Substitutions in a minibinder against a Mameliella DUF2867 domain-containing protein

The starting design is a 63-residue minibinder with three helices, modelled against the DUF2867 domain-containing protein from Mameliella.

Target: MQIETSQLRIVAPRSQLNFLDIQSVTLARPLTPIQTYGHLSGWMAQRFGWAFRVRDALSAPFGVRPIRGFSGRTPAAATEGEKLDFFLVEQATPEVLVLTERDRHLDVMTCIACLGGHVTITSSVVTHNGFGRLYMAVVGPAHRVIIRRSLARLKDQANT

Starting design: NGEEEEDARRLVRLFASLVLLQRKFMGLSEDDRERIISKLEEIAAETDDKETVLDLIRAIRAQ

Backbone model:
Amino acid sequence: MQIETSQLRIVAPRSQLNFLDIQSVTLARPLTPIQTYGHLSGWMAQRFGWAFRVRDALSAPFGVRPIRGFSGRTPAAATEGEKLDFFLVEQATPEVLVLTERDRHLDVMTCIACLGGHVTITSSVVTHNGFGRLYMAVVGPAHRVIIRRSLARLKDQANT
Amino acid sequence: NGEEEEDARRLVRLFASLVLLQRKFMGLSEDDRERIISKLEEIAAETDDKETVLDLIRAIRAQ
């Protein structure tokens, strides 16, 4: 069972995006979006914590807000209008979790969509200036690697 | 494992490239570059991935 395209949220119309990454995995046991976030953020904190700290160090001279990484804890629920780690929760339903971070350089959205056992992570970015554009040209490939490995691990854990 | 080591090397190359671009096109000062290296040394001392961060520091210094 696949998630319909109408459930995938992006931060701006596709023609305006400076980065778009859509990756999916099918799990033997279904997860909710908040459960998926908990697993992904936990693994990212463990395996890529150094990379997020490096990103913050490299970005600080240019006024990019630090993200400091992920807590790795699974909250009981995500609440629209509140923060989840560094993200604002824009939407929280049983099938879709939409998280954003916006600043003067970048608007970032992560959409976690779950239906049946099918999980889709959609990451989208609009840059607001030339520095943001150049920054994403480098950070975007890093993001794709991190998501790819995180979803592969999620699938391995859920399928055993 | 081998896949994790290759991912780490790719990330090091990407981050080193970002610093180079910051120097050439984004106005990164030498003082800011030294502050970055100092912060990376702090990160290296605190992480289980010390050698990976040291590889990044070496790549930045070799520029």

The binder's first helix lays Leu11, Leu14, Phe15 and Leu18 along a hydrophobic target surface that includes Trp50, Leu58, Val138 and Ala142. The following loop reaches the target's Phe62, and the other two helices cover its Val54 and Trp50. Target arginines line the edges.

All structures and binding outcomes here are computer predictions, not measurements. Each mutant is made from and compared with the template, the best design so far.

Does the Leu18Met mutant hold onto the target as well as the starting design? No, it is predicted to hold on far less well. Leu18 rests against the target's Leu58, Tyr135 and Val138, while the mutant cannot be placed reliably. So mild a substitution does not readily explain that result.

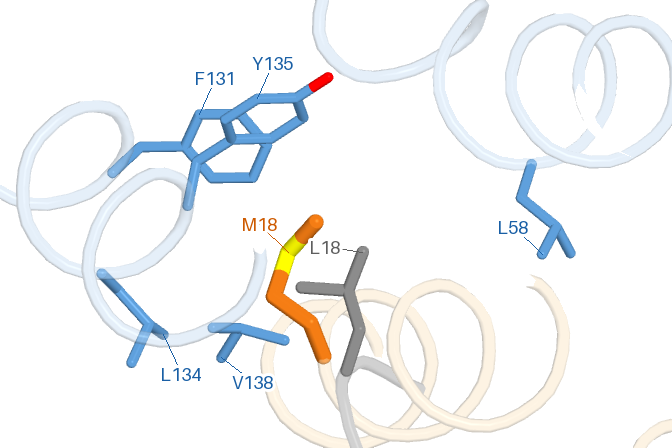
Leu18Met (old side chain gray, new orange) with the target's Leu58, Tyr135 and Val138 (blue). Only one of the repeated predictions is pictured each time, with dashes for its possible hydrogen bonds; the text follows the consensus of the predictions, so the two can differ.

Is Glu4Arg affinity-enhancing, affinity-reducing or neutral? Affinity-enhancing, by prediction. Glu4 forms a salt bridge with the target's Arg47, whereas Arg4 lies against that residue despite their like charges. Arginines can stack, which may help, but the contacts do not clearly explain the gain. This mutant becomes the template.

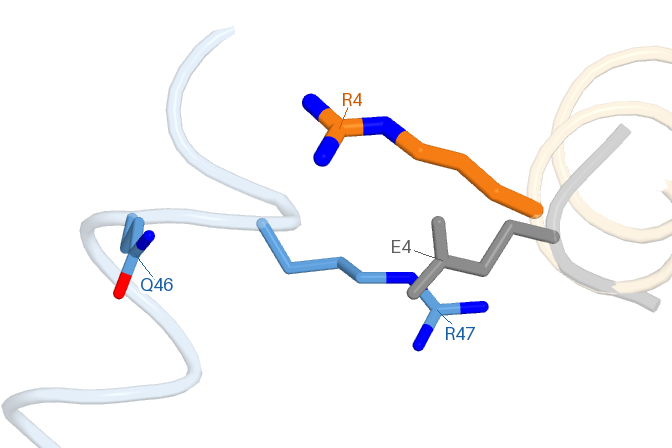
Glu4Arg with the target's Gln46 and Arg47.

Is Leu14Trp+Val53Lys a good or bad idea for binding? A bad one: predicted binding drops sharply. Leu14 meets the target's Val138, Pro141 and Ala142, and the binder's Val53 meets the target's Trp50. The mutant has no dependable binding geometry. Extra bulk at 14 or charge at 53 could be responsible.

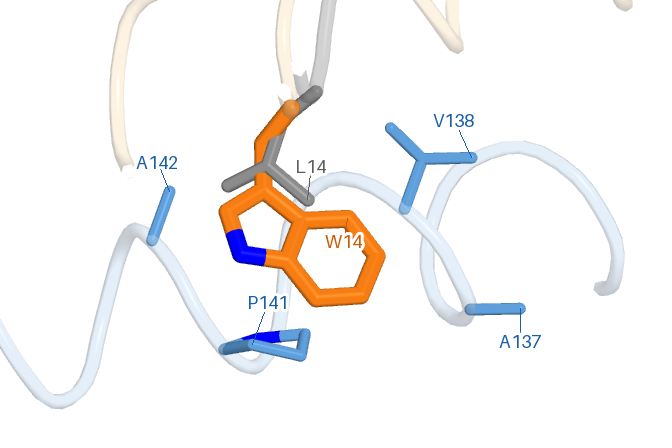
Leu14Trp with the target's Val138, Pro141 and Ala142.

Does Gln22Glu+Leu56Met keep the template's hold? No, the predicted hold is much weaker, and its placement is uncertain. Gln22 hydrogen-bonds to the backbone of the target's Leu58 and touches its Phe62, while Leu56 contacts the target's Val54. Glutamate lacks glutamine's hydrogen-bond donor, a plausible cost, but the effect of Leu56Met cannot be separated out.

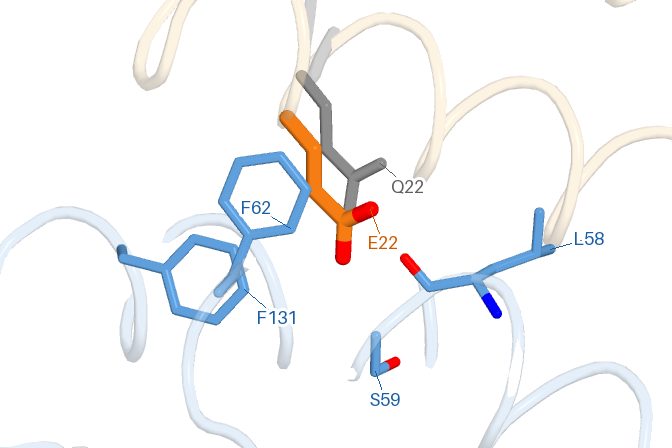
Gln22Glu with the target's Leu58, Phe62 and Phe131.

How should Leu21Lys be classified for affinity? As affinity-reducing in the model. Leu21 touches the target's Leu134, but Lys21 finds no stable partner, probably because its charge suits that nonpolar spot poorly. The binder shifts: its Ala8 and Arg9 reach the target's Trp50, while its Leu11 leaves the target's Phe48.

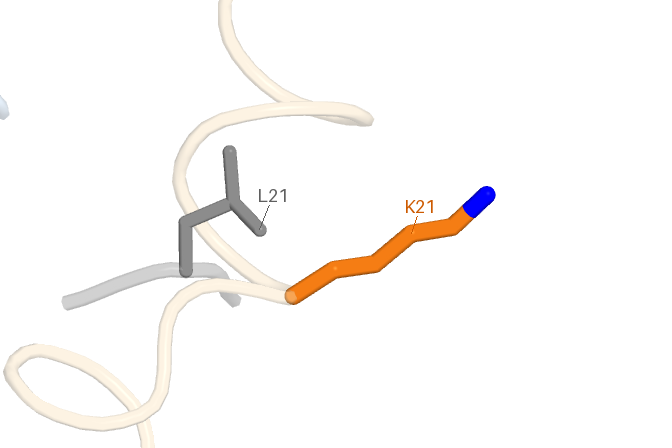
Leu21Lys, with the old binder overlaid on the new pose and no target residue near enough to draw.

Is Lys39Ser good or bad for binding? Neither, as predicted binding holds steady. Lys39 leans on the target's Ala57, which the shorter serine only grazes. Some first-helix contacts also lapse, including the binder's Leu14 with the target's Pro141, apparently at little cost. The template is unchanged.

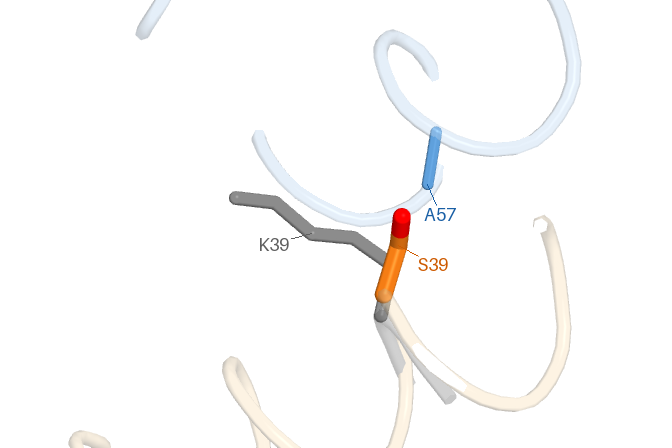
Lys39Ser with the target's Ala57.

Does Gln22Arg+Asp49Asn hold on as well as before? No, it is expected to hold on far less well, and no trustworthy complex emerges. Arginine may be too long to reproduce Gln22's hydrogen bond to the target's Leu58. However, the binder's Asp49, which touches the target's Trp50, loses its charge at the same time.

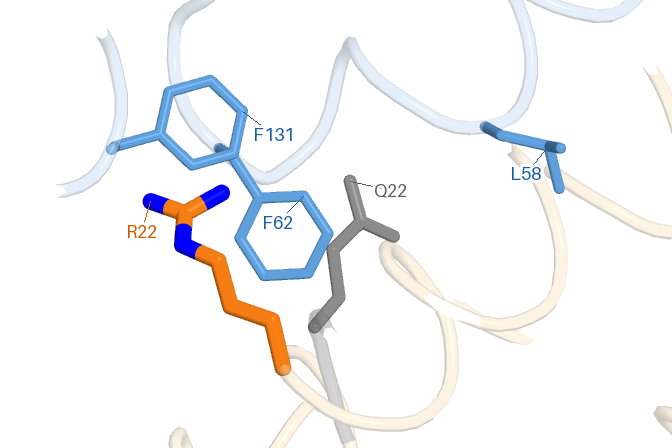
Gln22Arg with the target's Leu58, Phe62 and Phe131.

Does Met26Ala+Lys50Arg enhance affinity, reduce it or leave it alone? It greatly reduces predicted affinity, leaving the binder's position unresolved. Met26 lies among the target's Phe62, Gly130, Phe131 and Leu134, whereas the binder's Lys50 has no lasting target contact. Alanine covering too little of that patch is the likelier cause, though neither substitution is tested alone.

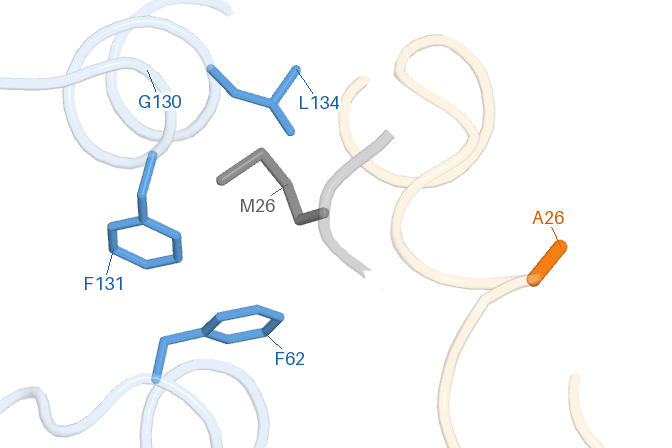
Met26Ala, overlaid on the earlier design's pose, with the target's Phe62, Gly130, Phe131 and Leu134.

Is Ala8Tyr+Leu14Ile a good idea or a bad one? Neither, really: computed binding stays level. Ala8 only brushes the target's Trp50, whereas Tyr8 contacts its Arg47, Phe48 and Trp50 and hydrogen-bonds to the Arg47 backbone. Ile14 keeps the partners of the equally sized leucine. The added contacts bring no net gain, and the pair is not kept.

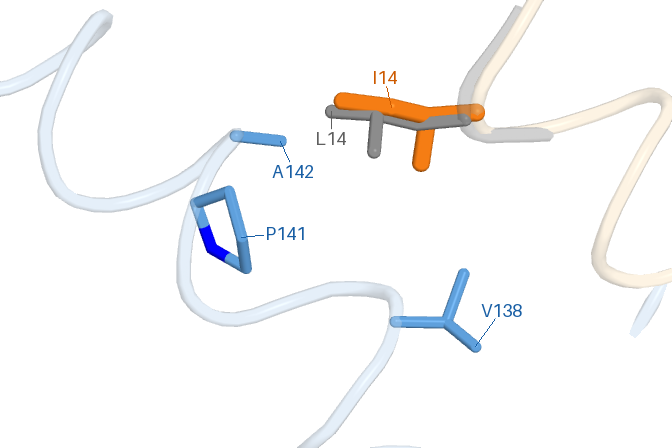
Leu14Ile with the target's Val138, Pro141 and Ala142.

Does the Met26Phe mutant grip the target as well as the template does? Yes, about as well, by prediction. Like methionine, the ring meets the target's Phe62, Gly130, Phe131 and Leu134, so this patch seems to accept either hydrophobic shape. The template stays the same.

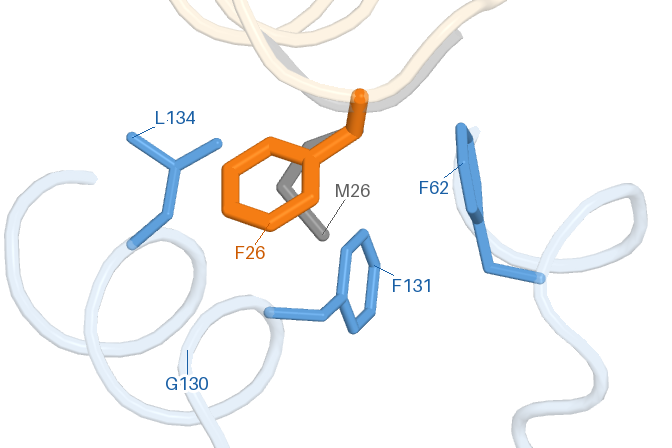
Met26Phe with the target's Phe62, Gly130, Phe131 and Leu134.

How does Leu18Met classify on the template carrying Arg4? As neutral for predicted affinity, so it is not adopted. Met18 keeps leucine's contacts with the target's Leu58, Tyr135 and Val138. Methionine can evidently fit here, and the contacts do not explain why the same substitution fares so poorly in the starting design.

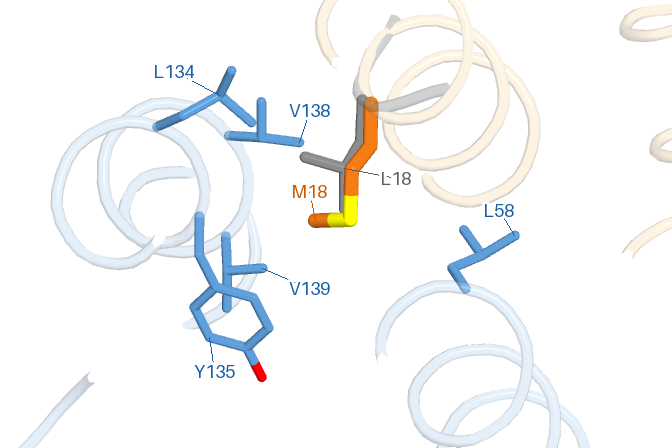
Leu18Met with the target's Leu58, Tyr135 and Val138.

Is Leu11Tyr good or bad for binding? Bad, with a steep predicted drop. Tyr11 retains leucine's contacts with the target's Phe48, Trp50 and Ala142 and also reaches its Ile146, but the binder's Leu14 loses the target's Pro141. The larger, more polar side chain may keep the helix from seating closely.

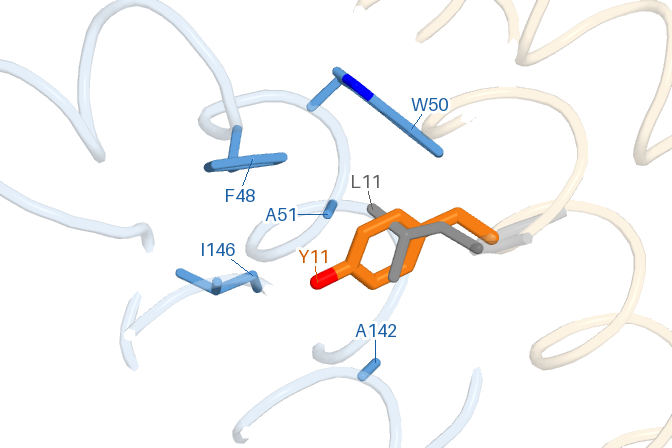
Leu11Tyr with the target's Phe48, Trp50, Ala142 and Ile146.

Does Leu14Phe preserve the hold on the target? No, the modelled hold is far weaker. Phe14 still touches the target's Pro141 and Ala142 but loses its Val138. Together with the tryptophan and isoleucine mutants, this suggests that position 14 suits a medium-sized aliphatic side chain better than a ring.

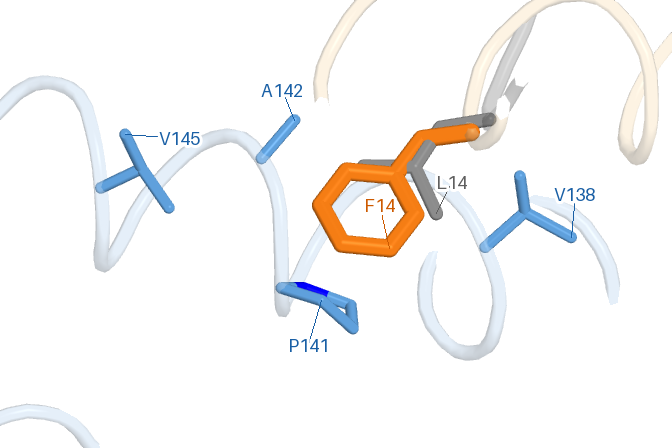
Leu14Phe with the target's Val138, Pro141 and Ala142.

Is Thr47Ile enhancing, reducing or neutral for affinity? Reducing, according to the prediction. The binder's Thr47 skims the target's Trp50, and isoleucine makes only glancing contact with that residue and Arg53. Meanwhile, the binder's Asp49 and Val53 both lose the tryptophan, so the substitution may disturb the loop leading into the third helix.

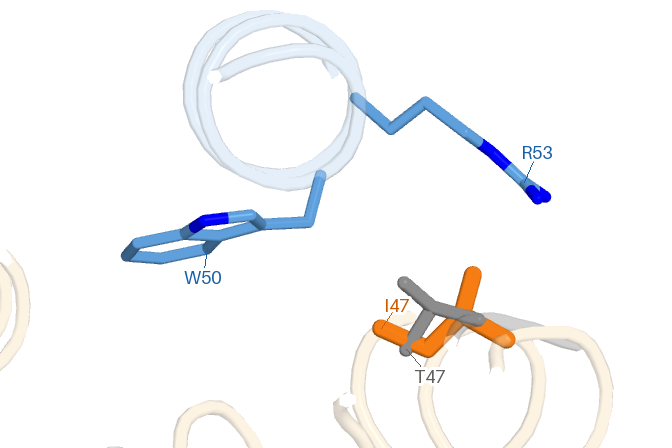
Thr47Ile with the target's Trp50 and Arg53.

Is Met26Val+Ile43Asp a good or bad idea? Neither, since expected binding hardly moves. Val26 keeps the target's Phe62 and Leu134 but no longer reaches its Gly130 and Phe131. Asp43 gives up isoleucine's contact with the target's Val54 and gains a salt bridge to its Arg53. The effects may offset each other, or both may be small. Neither substitution is kept.

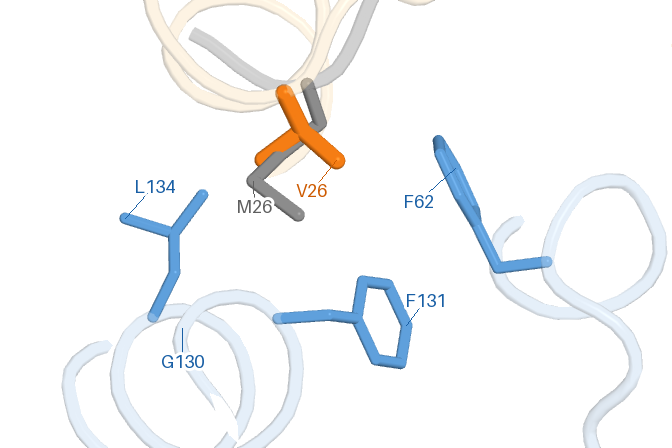
Met26Val with the target's Phe62, Gly130, Phe131 and Leu134.

Does the Met26Tyr mutant still hold on as well? Yes, just about as well in the model. Tyrosine covers the same patch as methionine and adds a hydrogen bond to the backbone of the target's Gly130. That bond may only repay the cost of taking the hydroxyl out of water. The template stands.

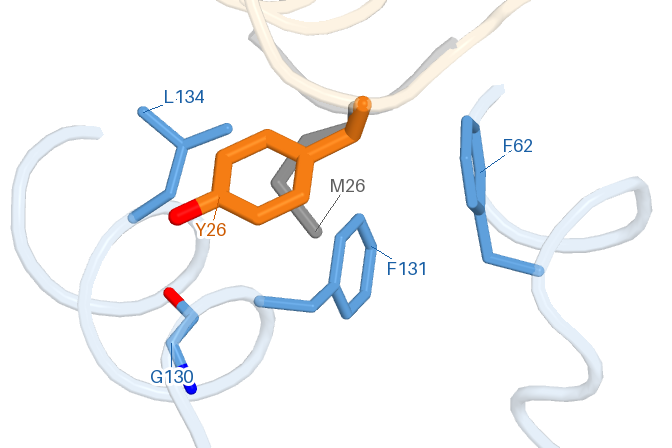
Met26Tyr with the target's Phe62, Gly130, Phe131 and Leu134.

Which affinity class fits Leu18Met+Met26Phe? Predicted affinity-enhancing. Both new side chains keep their predecessors' partners, and the binder's Leu40 now also touches the target's Leu58. Each substitution is neutral alone on this template, so the gain appears to need both, perhaps through a small joint adjustment in packing. This mutant becomes the template.

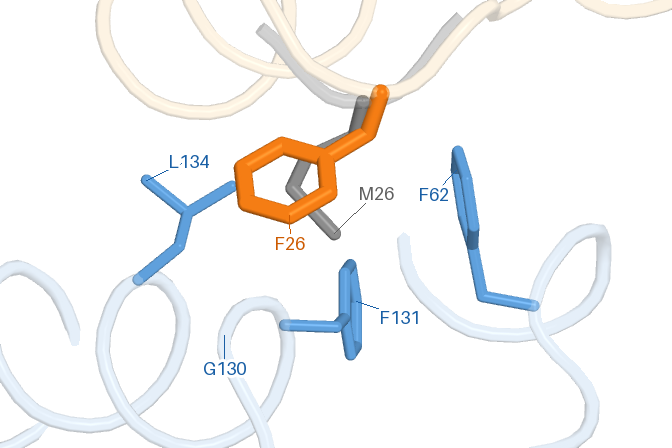
Met26Phe with the target's Phe62, Gly130, Phe131 and Leu134.

Is Asp31Glu good or bad for binding? Neither, as predicted binding is essentially unchanged. Neither side chain engages the target consistently, and the charge stays the same, so there is probably little for it to alter. The substitution is not carried forward.

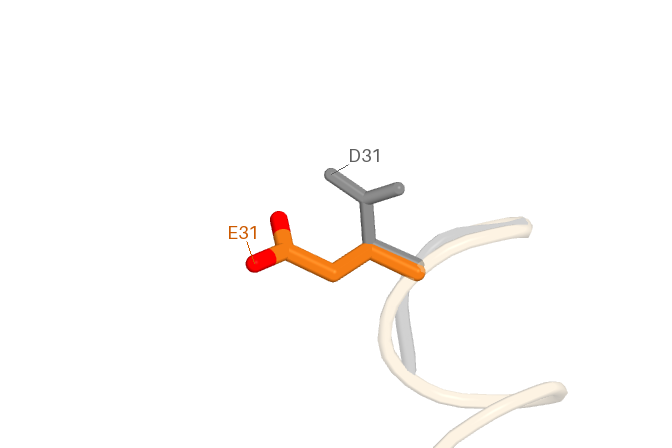
Asp31Glu, with no target residue near enough to draw.

Does Gln22Arg+Lys39Tyr hold on as well as the template? No, it is predicted to hold on far less well, with no reliable placement. In the template, Gln22 hydrogen-bonds to the backbone of the target's Leu58 and touches its Phe62 and Phe131, while Lys39 contacts its Ala57. Every mutant that replaces Gln22 fares very poorly, which implicates that residue, although each also carries another substitution.

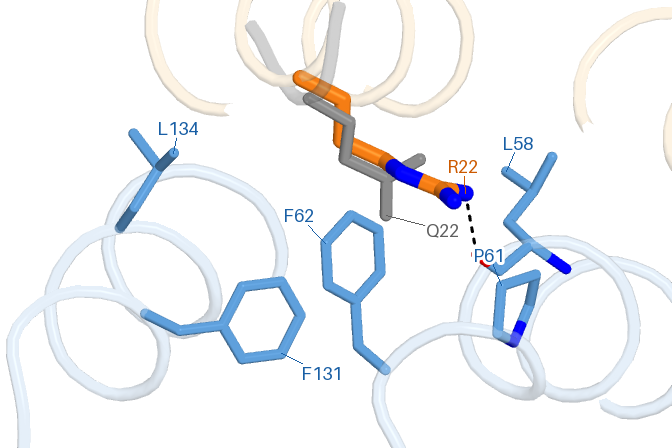
Gln22Arg with the target's Leu58, Pro61, Phe62 and Phe131.

The best design overall is Glu4Arg+Leu18Met+Met26Phe, which has a confidently modelled interface and is predicted to bind better than the starting design.

Final design: NGEREEDARRLVRLFASMVLLQRKFFGLSEDDRERIISKLEEIAAETDDKETVLDLIRAIRAQ

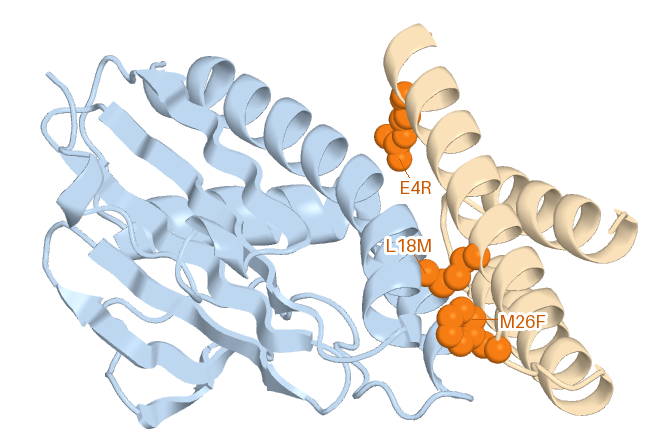
The final complex, with the target pale blue, the binder pale orange and the side chains that differ from the start as orange spheres.

Against this target, the predictions favor a closely fitting hydrophobic face on the binder's first helix. Positions 11 and 14 do well with leucine, and 14 appears to accept isoleucine too. Leu21 covers the target's Leu134. Phe15 spans the target's Trp50 to Leu58, though it is never varied. Gln22, with its backbone hydrogen bond, seems worth keeping. Position 26 accepts several hydrophobic or aromatic side chains, and does best as phenylalanine paired with Met18.

At the edges, the predictions prefer arginine to glutamate at binder position 4 and tolerate serine at 39 or glutamate at 31. The binder's Glu3, Asp7 and Glu46 supply salt bridges to target arginines. The predictions argue against aromatic rings at 11 and 14, lysine at 21 and isoleucine at 47, and, less certainly, against charge at 22 and alanine at 26. Extra contacts or hydrogen bonds do not by themselves ensure better predicted binding.